# Shaping a nanobody against a bacterial YCII-related protein

The starting design was a 122-residue nanobody (VHH), modelled with its CDR loops across the helices and neighbouring strands of a bacterial YCII-related domain-containing protein.

Target: MQYLLLIYRNEADLAHANPEERKKISAEYGAYTQSIIQSGHFKAGDGLQPTSTATTVRVRDGKMLTTDGPFAETREQLAGYYLVDAKDLDTALGLAARIPGAKTGSIEVRPVMIYDN

Starting nanobody: AVQLQASGGGFVQPGGSLRLSCAASGFTVRNYFMNWFRQAPGKEREFVSEISWGEGITYYADSVKGRFTISRDNSKNTVYLQMNSLRAEDTATYYCAKEKDNGIMLPIQYYWGQGTQVTVSS

Predicted structure:
Amino acid sequence: MQYLLLIYRNEADLAHANPEERKKISAEYGAYTQSIIQSGHFKAGDGLQPTSTATTVRVRDGKMLTTDGPFAETREQLAGYYLVDAKDLDTALGLAARIPGAKTGSIEVRPVMIYDN
Amino acid sequence: AVQLQASGGGFVQPGGSLRLSCAASGFTVRNYFMNWFRQAPGKEREFVSEISWGEGITYYADSVKGRFTISRDNSKNTVYLQMNSLRAEDTATYYCAKEKDNGIMLPIQYYWGQGTQVTVSS
Repeated sequence: MQYLLLIYRNEADLAHANPEERKKISAEYGAYTQSIIQSGHFKAGDGLQPTSTATTVRVRDGKMLTTDGPFAETREQLAGYYLVDAKDLDTALGLAARIPGAKTGSIEVRPVMIYDN
Repeated sequence: AVQLQASGGGFVQPGGSLRLSCAASGFTVRNYFMNWFRQAPGKEREFVSEISWGEGITYYADSVKGRFTISRDNSKNTVYLQMNSLRAEDTATYYCAKEKDNGIMLPIQYYWGQGTQVTVSS
């Protein structure tokens, strides 16, 4: 079963982190990613640029409307994701708990809908 | 395409000052971590300074702290390095760099500008 592990964090904390701290955290994510590749859980994953680069699109009455920024203002912002293949929710929660960002932010675990392939 | 053009290098006596400029195109400097690095002959490229996206938090290598100031002008899409109290050991080619993705989930990667030479000698 596939789960989306959504990584949320306070973006201001990233902007205040010194370059050496950011390199260390990046290395921790690299090690985590390799570990879940080796265990066979990894399907996809990527980091996202800050919300200042985001654009929100809506269609209302057939018209495309765009606004700068993310859909909502939040205390923690979406910063990245993993897509994992896990036996069950307990396994997916265990994978989420090992994400470096789980210590300083939040990881939302969401099962992915399954359709006929 | 991402392009970074560093300029403002030159010849200066110890204790003097220079201001380097890094004109950017193909992206908005306010949205990325922007960096200065330097490389002296026979040495590895070393970190000098960084300015963060958004509000522009700044960081400096210990060797330049208190002497160098990184800044940016968003209307000109340009990053600056004000170098004061220059010393002979500051002699190097200085490079402007843009972080590729601002992310921490991947190894930090840079787009590099061409360097500008700074020579500090009496």

All structures and binding outcomes here were computed, and none was measured. Numbering is sequential along each chain, rather than by an antibody scheme.

Target Arg22 formed salt bridges with binder Glu50 and Glu99. CDR2 lay along the target from Glu11 to Pro19, while CDR3 set Met105 against the target's strands. Each round mutated the baseline, the best design so far.

## Around target Arg22 and Pro19

Round 1 tested Phe33Glu/Ile108Ser. Binder Phe33 had rested on target Leu14 and Arg22, and binder Ile108 on target Arg22 and Lys23. Predicted binding was reduced, and no reliable pose emerged. Stripping nonpolar cover from the arginine may have cost more than an extra acid could repay.

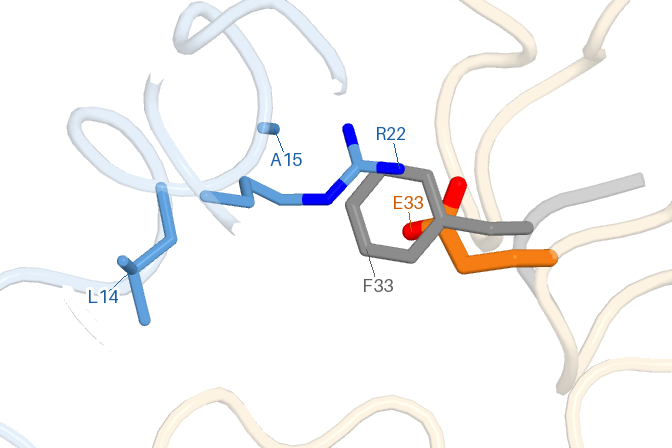
Phe33Glu beside target Leu14, Ala15 and Arg22, with the old side chain gray, the new one orange and target residues blue. These views use one predicted model apiece and draw its polar contacts as dashes; the description keeps to bonds found in a majority of the models.

In round 2, Tyr59Ala removed a ring that lay along target His16 to Pro19 and hydrogen-bonded to the His16 backbone. The variant was a poorer predicted binder, with an uncertain pose. A methyl group was probably too small to cover this stretch.

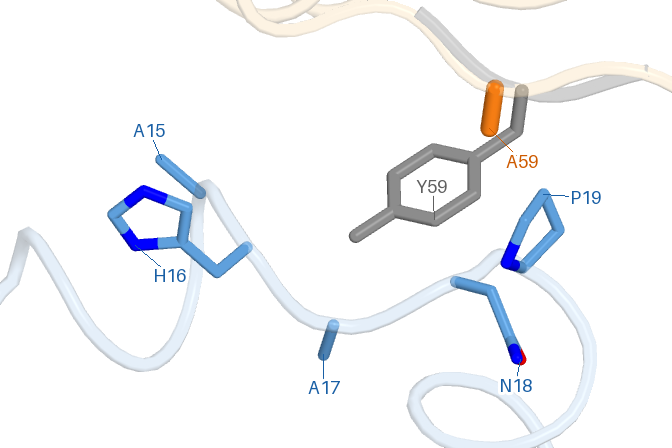
Tyr59Ala beside target Ala15 through Pro19.

Round 3 combined Glu50Trp/Lys100Tyr/Asn102Thr. Besides its salt bridge, Glu50 had touched target Pro19; binder Lys100 had grazed target Gln49, and binder Asn102 had met target Pro50. The result was a predicted loss, without a dependable structure. Replacing a charge partner of target Arg22 with a bulky ring was a plausible cause, though not an isolated one.

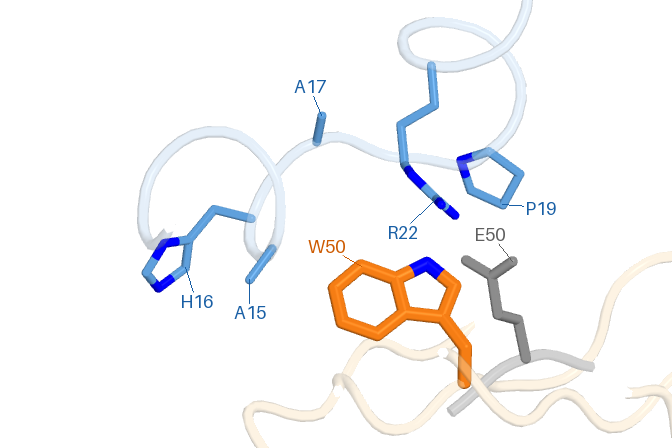
Glu50Trp near target Pro19 and Arg22.

## The target's strands and the interface rim

Round 4 made Met105Val, at a residue that had reached target Ile7, Tyr29, Asp46, Gly47, Gly80 and Tyr82. The variant was predicted to bind worse and could not be placed reliably. Valine was probably too small to fill this largely nonpolar patch.

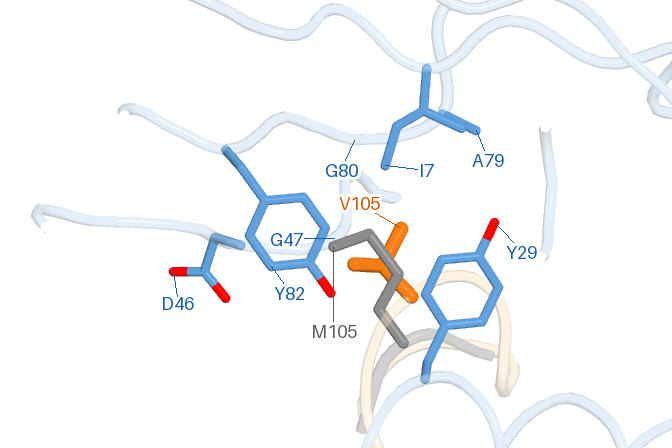
Met105Val among target Ile7, Tyr29, Gly47 and Tyr82.

Tyr32Phe, in round 5, removed the hydroxyl from a residue that touched and hydrogen-bonded to target Gln49. Predicted binding was essentially unchanged, and the baseline kept tyrosine. The phenyl ring still met Gln49, suggesting that the hydrogen bond contributed little.

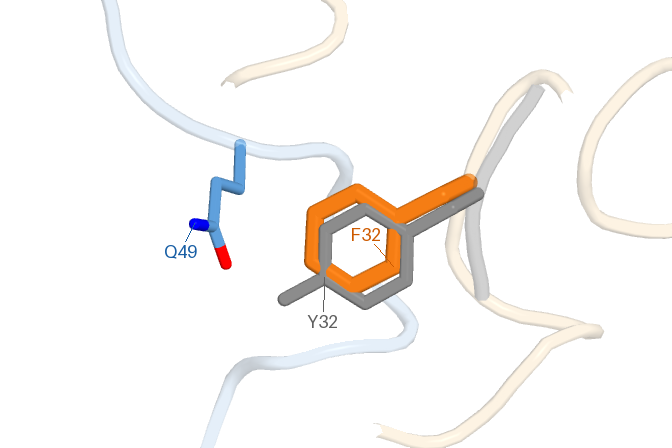
Tyr32Phe next to target Gln49.

Round 6 tried Trp53Gly, where the indole had contacted target Glu11, Ala15 and Pro50. A predicted loss followed, with the pose unresolved. Glycine presumably gave up a broad packing surface and may also have loosened CDR2.

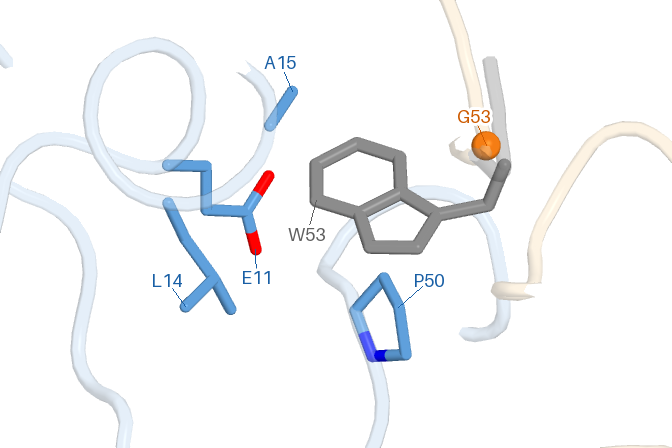
Trp53Gly with target Glu11, Leu14, Ala15 and Pro50.

## CDR3 along the target helix

Round 7 paired Ser52Thr/Pro107Leu. The serine had sat against target Ala15, and the proline had only brushed target Ser26. The pair made a poorer predicted binder with no trustworthy pose. These light contacts explained little, though crowding or altered loop shape was possible.

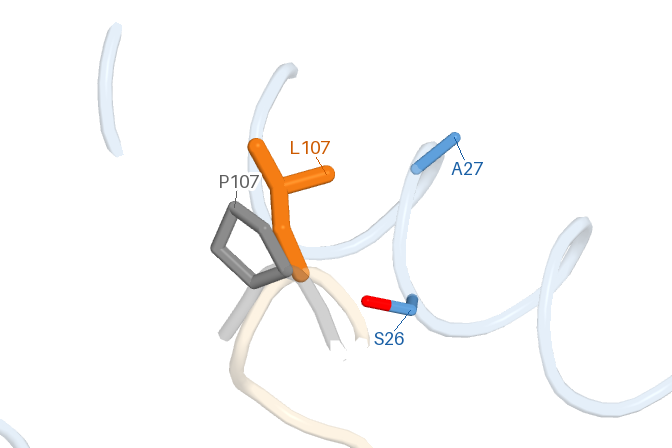
Pro107Leu near target Ser26 and Ala27.

Round 8 introduced Tyr32Gly/Ile104Pro. The tyrosine had engaged target Gln49; the isoleucine had touched target Ile25 and Tyr29 and shared a backbone hydrogen bond with target Ser26. Predicted binding was reduced, leaving the new contacts uncertain. Proline lacks an amide hydrogen and could have distorted CDR3, although losing the aromatic ring might also have mattered.

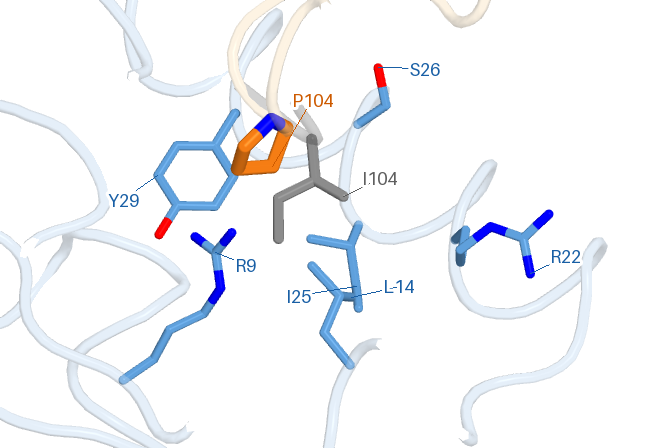
Ile104Pro beside target Ile25, Ser26 and Tyr29.

Round 9 changed that same helix-facing isoleucine alone, with Ile104Thr. Predicted binding stayed about level, and the mutation was not kept. Threonine held the backbone bond to target Ser26 and touched target Arg22 and Ile25, so a large hydrophobic side chain appeared unnecessary here.

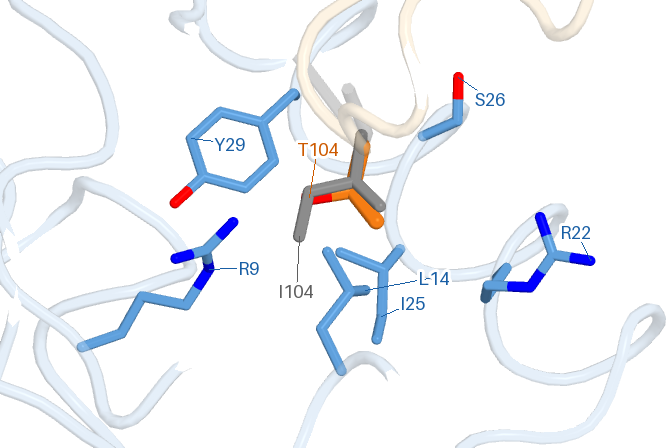
Ile104Thr beside target Arg22, Ile25 and Ser26.

In round 10, Asp101Glu/Met105Leu altered an aspartate that scarcely reached target Gln49 and the methionine lying on the target's strands. This variant was predicted to bind worse and had no settled pose. Leucine's shape may have suited the patch poorly, but the longer acid could not be excluded as the cause.

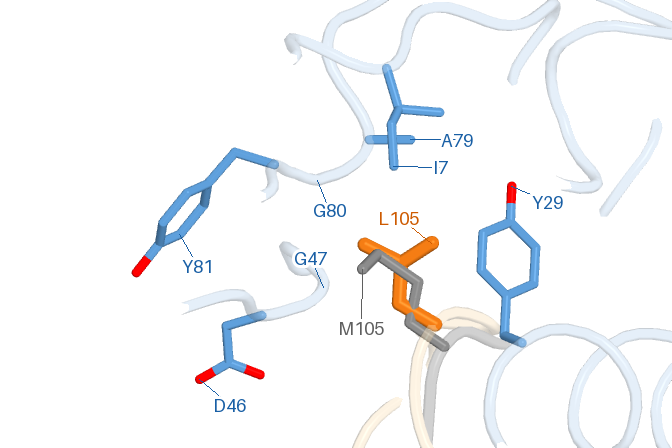
Met105Leu among target Ile7, Tyr29, Gly47 and Ala79.

Round 11 applied Tyr32Thr/Phe33Gln/Ile108Tyr. On the target, the old residues had respectively contacted Gln49, Leu14 with Arg22, and Arg22 with Lys23. The outcome was a predicted loss, with no clear placement. As in round 1, disturbed packing around the arginine was a possible reason.

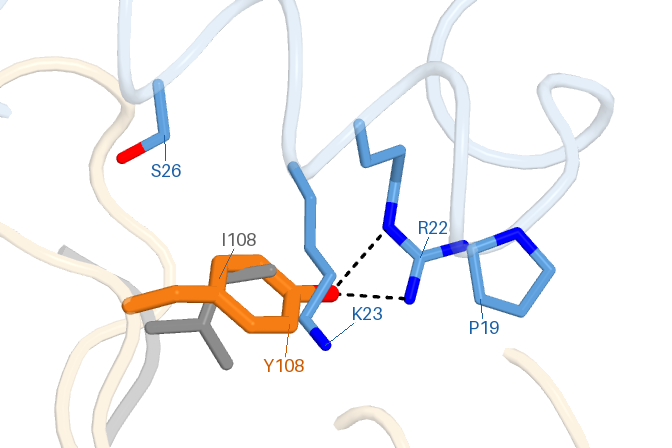
Ile108Tyr near target Pro19, Arg22, Lys23 and Ser26.

## CDR1 and CDR2 near target Leu14 to His16

Round 12 made Ile57Thr, at a residue that had leaned on target His16. Predicted binding improved, and the variant replaced the starting design as the baseline. Threonine kept the contact and added a hydrogen bond to His16. Binder Ser52 traded packing on target Ala15 for a hydrogen bond to its backbone, while binder Ile104 lost its bond to target Ser26. A smaller, less greasy residue seemed to suit this edge.

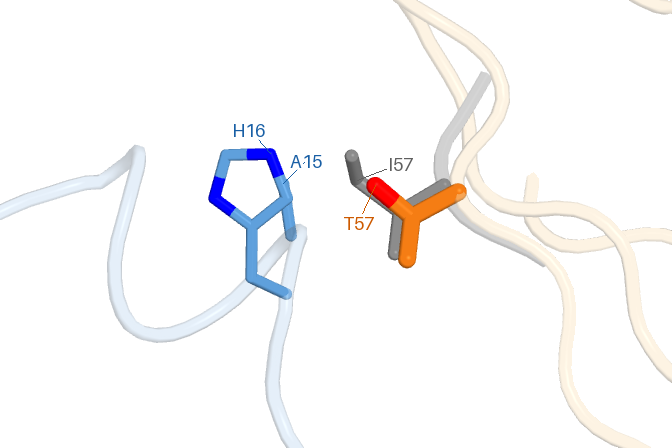
Ile57Thr beside target Ala15 and His16.

Round 13 tested Asn31Gly/Phe33Glu/Thr57Ser, whose original residues had contacted target Thr53, Arg22 and His16, respectively. The predicted loss was large, and no credible pose remained. Every variant lacking binder Phe33 had now fared worse, suggesting that its ring mattered, although it was never mutated alone.

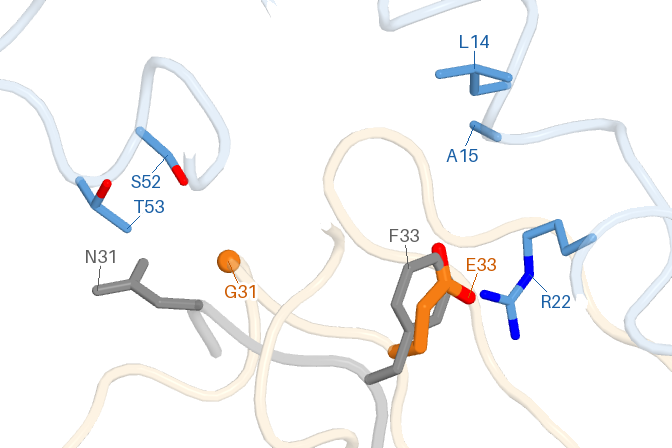
Phe33Glu and Asn31Gly with target Leu14, Arg22 and Thr53.

## CDR3 between helix and strands, and the CDR2 edge

Round 14 brought Tyr32Phe/Gly103Gln/Ile104Asp. The tyrosine had bonded to target Gln49, the glycine had skimmed target Ser26 and Leu48, and the isoleucine had touched target Leu14, Ile25 and Tyr29. This was a better predicted binder, and all three mutations were carried forward.

Binder Asp104 formed a salt bridge with target Arg9, touched target Leu14, Arg22 and Ile25, and restored the backbone bond to target Ser26. Binder Gln103 made only glancing contacts and Phe32 no steady ones, while binder Asp101 took up a hydrogen bond to target Gln49. The new charge pair was the likeliest contributor, though it was not tested separately.

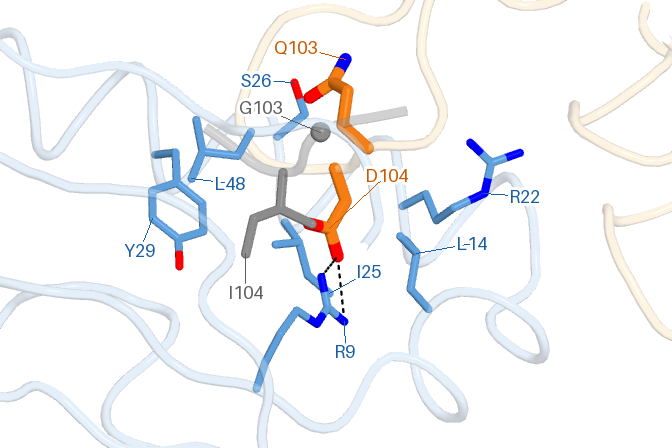
Ile104Asp and Gly103Gln with target Arg9, Arg22, Ile25, Ser26 and Leu48.

Round 15 trimmed two side chains with Thr57Ala/Leu106Gly. The threonine by then only rested against target His16, and the leucine hardly met target Ser26. A predicted gain made this the baseline. The Gly106 backbone hydrogen-bonded to target Ser26, and binder Gln103 bonded to the backbone of target Leu48, so glycine may have let CDR3 settle closer. Binder Ala57 merely grazed target Ala15 and His16, implying that a hydroxyl there was dispensable.

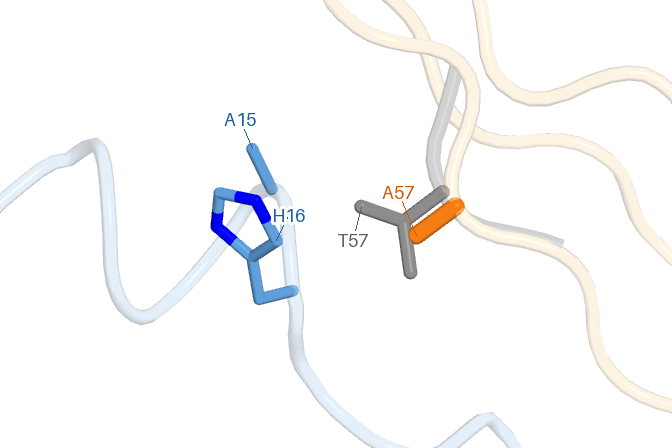
Thr57Ala beside target Ala15 and His16.

Round 16 tried Tyr59His/Met105Ile. The tyrosine had bonded to the target His16 backbone and covered target Ala17 to Pro19; the methionine had touched target Ile7, Tyr29, Gly47 and Ala79. The variant was predicted to bind better and became the baseline.

Histidine kept a ring against target Asn18 and Pro19, and isoleucine retained the methionine's partners. The hydrogen bond to target His16 disappeared, as did that between binder Asp104 and target Ser26, so contacts alone did not explain the gain. Isoleucine, larger than valine and less flexible than methionine, may have fitted the patch more snugly.

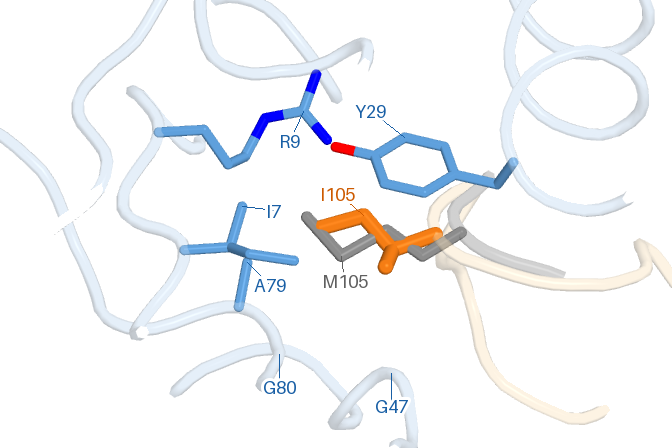
Met105Ile among target Ile7, Tyr29, Gly47 and Ala79.

Round 17 tested Asp101Tyr/Asp104Gln/Ile105Ser. These positions had supplied the hydrogen bond to target Gln49, the salt bridge to target Arg9 and the packing on the target's strands. Predicted binding was sharply reduced, with no reliable pose. Losing charge pairing and nonpolar bulk together probably undermined CDR3, though the individual effects could not be separated.

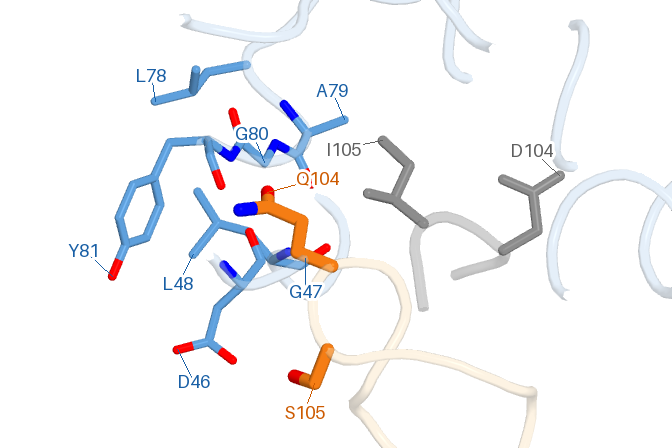
Asp104Gln and Ile105Ser, laid onto the earlier design's pose, near target Gly47, Leu48, Ala79 and Gly80.

## The whole interface

The best design came from round 16 and was predicted to bind far better than the start, with a confidently modelled interface. It carried Tyr32Phe/Ile57Ala/Tyr59His/Gly103Gln/Ile104Asp/Met105Ile/Leu106Gly.

Final nanobody: AVQLQASGGGFVQPGGSLRLSCAASGFTVRNFFMNWFRQAPGKEREFVSEISWGEGATHYADSVKGRFTISRDNSKNTVYLQMNSLRAEDTATYYCAKEKDNQDIGPIQYYWGQGTQVTVSS

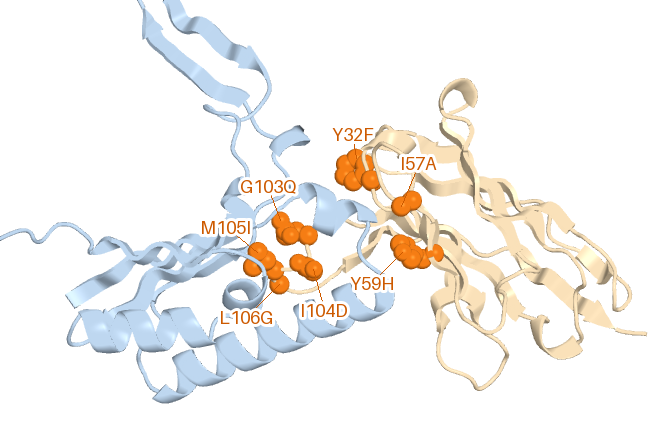
The final complex, with the target pale blue, the binder pale orange and side chains that differ from the start as orange spheres.

The predictions favored acids facing the target's arginines: binder Glu50 and Glu99 for target Arg22, and binder Asp104 for target Arg9. They also favored nonpolar cover around target Arg22 from binder Phe33 and Ile108, and isoleucine or methionine at binder position 105 against target Ile7 and Tyr29. CDR2 did best with rings at 53 and 59 and a small residue at 57. In CDR3, Asp101, Gln103 and the Gly106 backbone supplied hydrogen bonds.

The clearest changes to avoid were Trp53Gly, Tyr59Ala and Met105Val, each a predicted loss on its own. Combined mutations argued more tentatively against polar replacements for binder Phe33, tryptophan at 50, proline at 104, leucine or serine at 105, and replacing Ile108.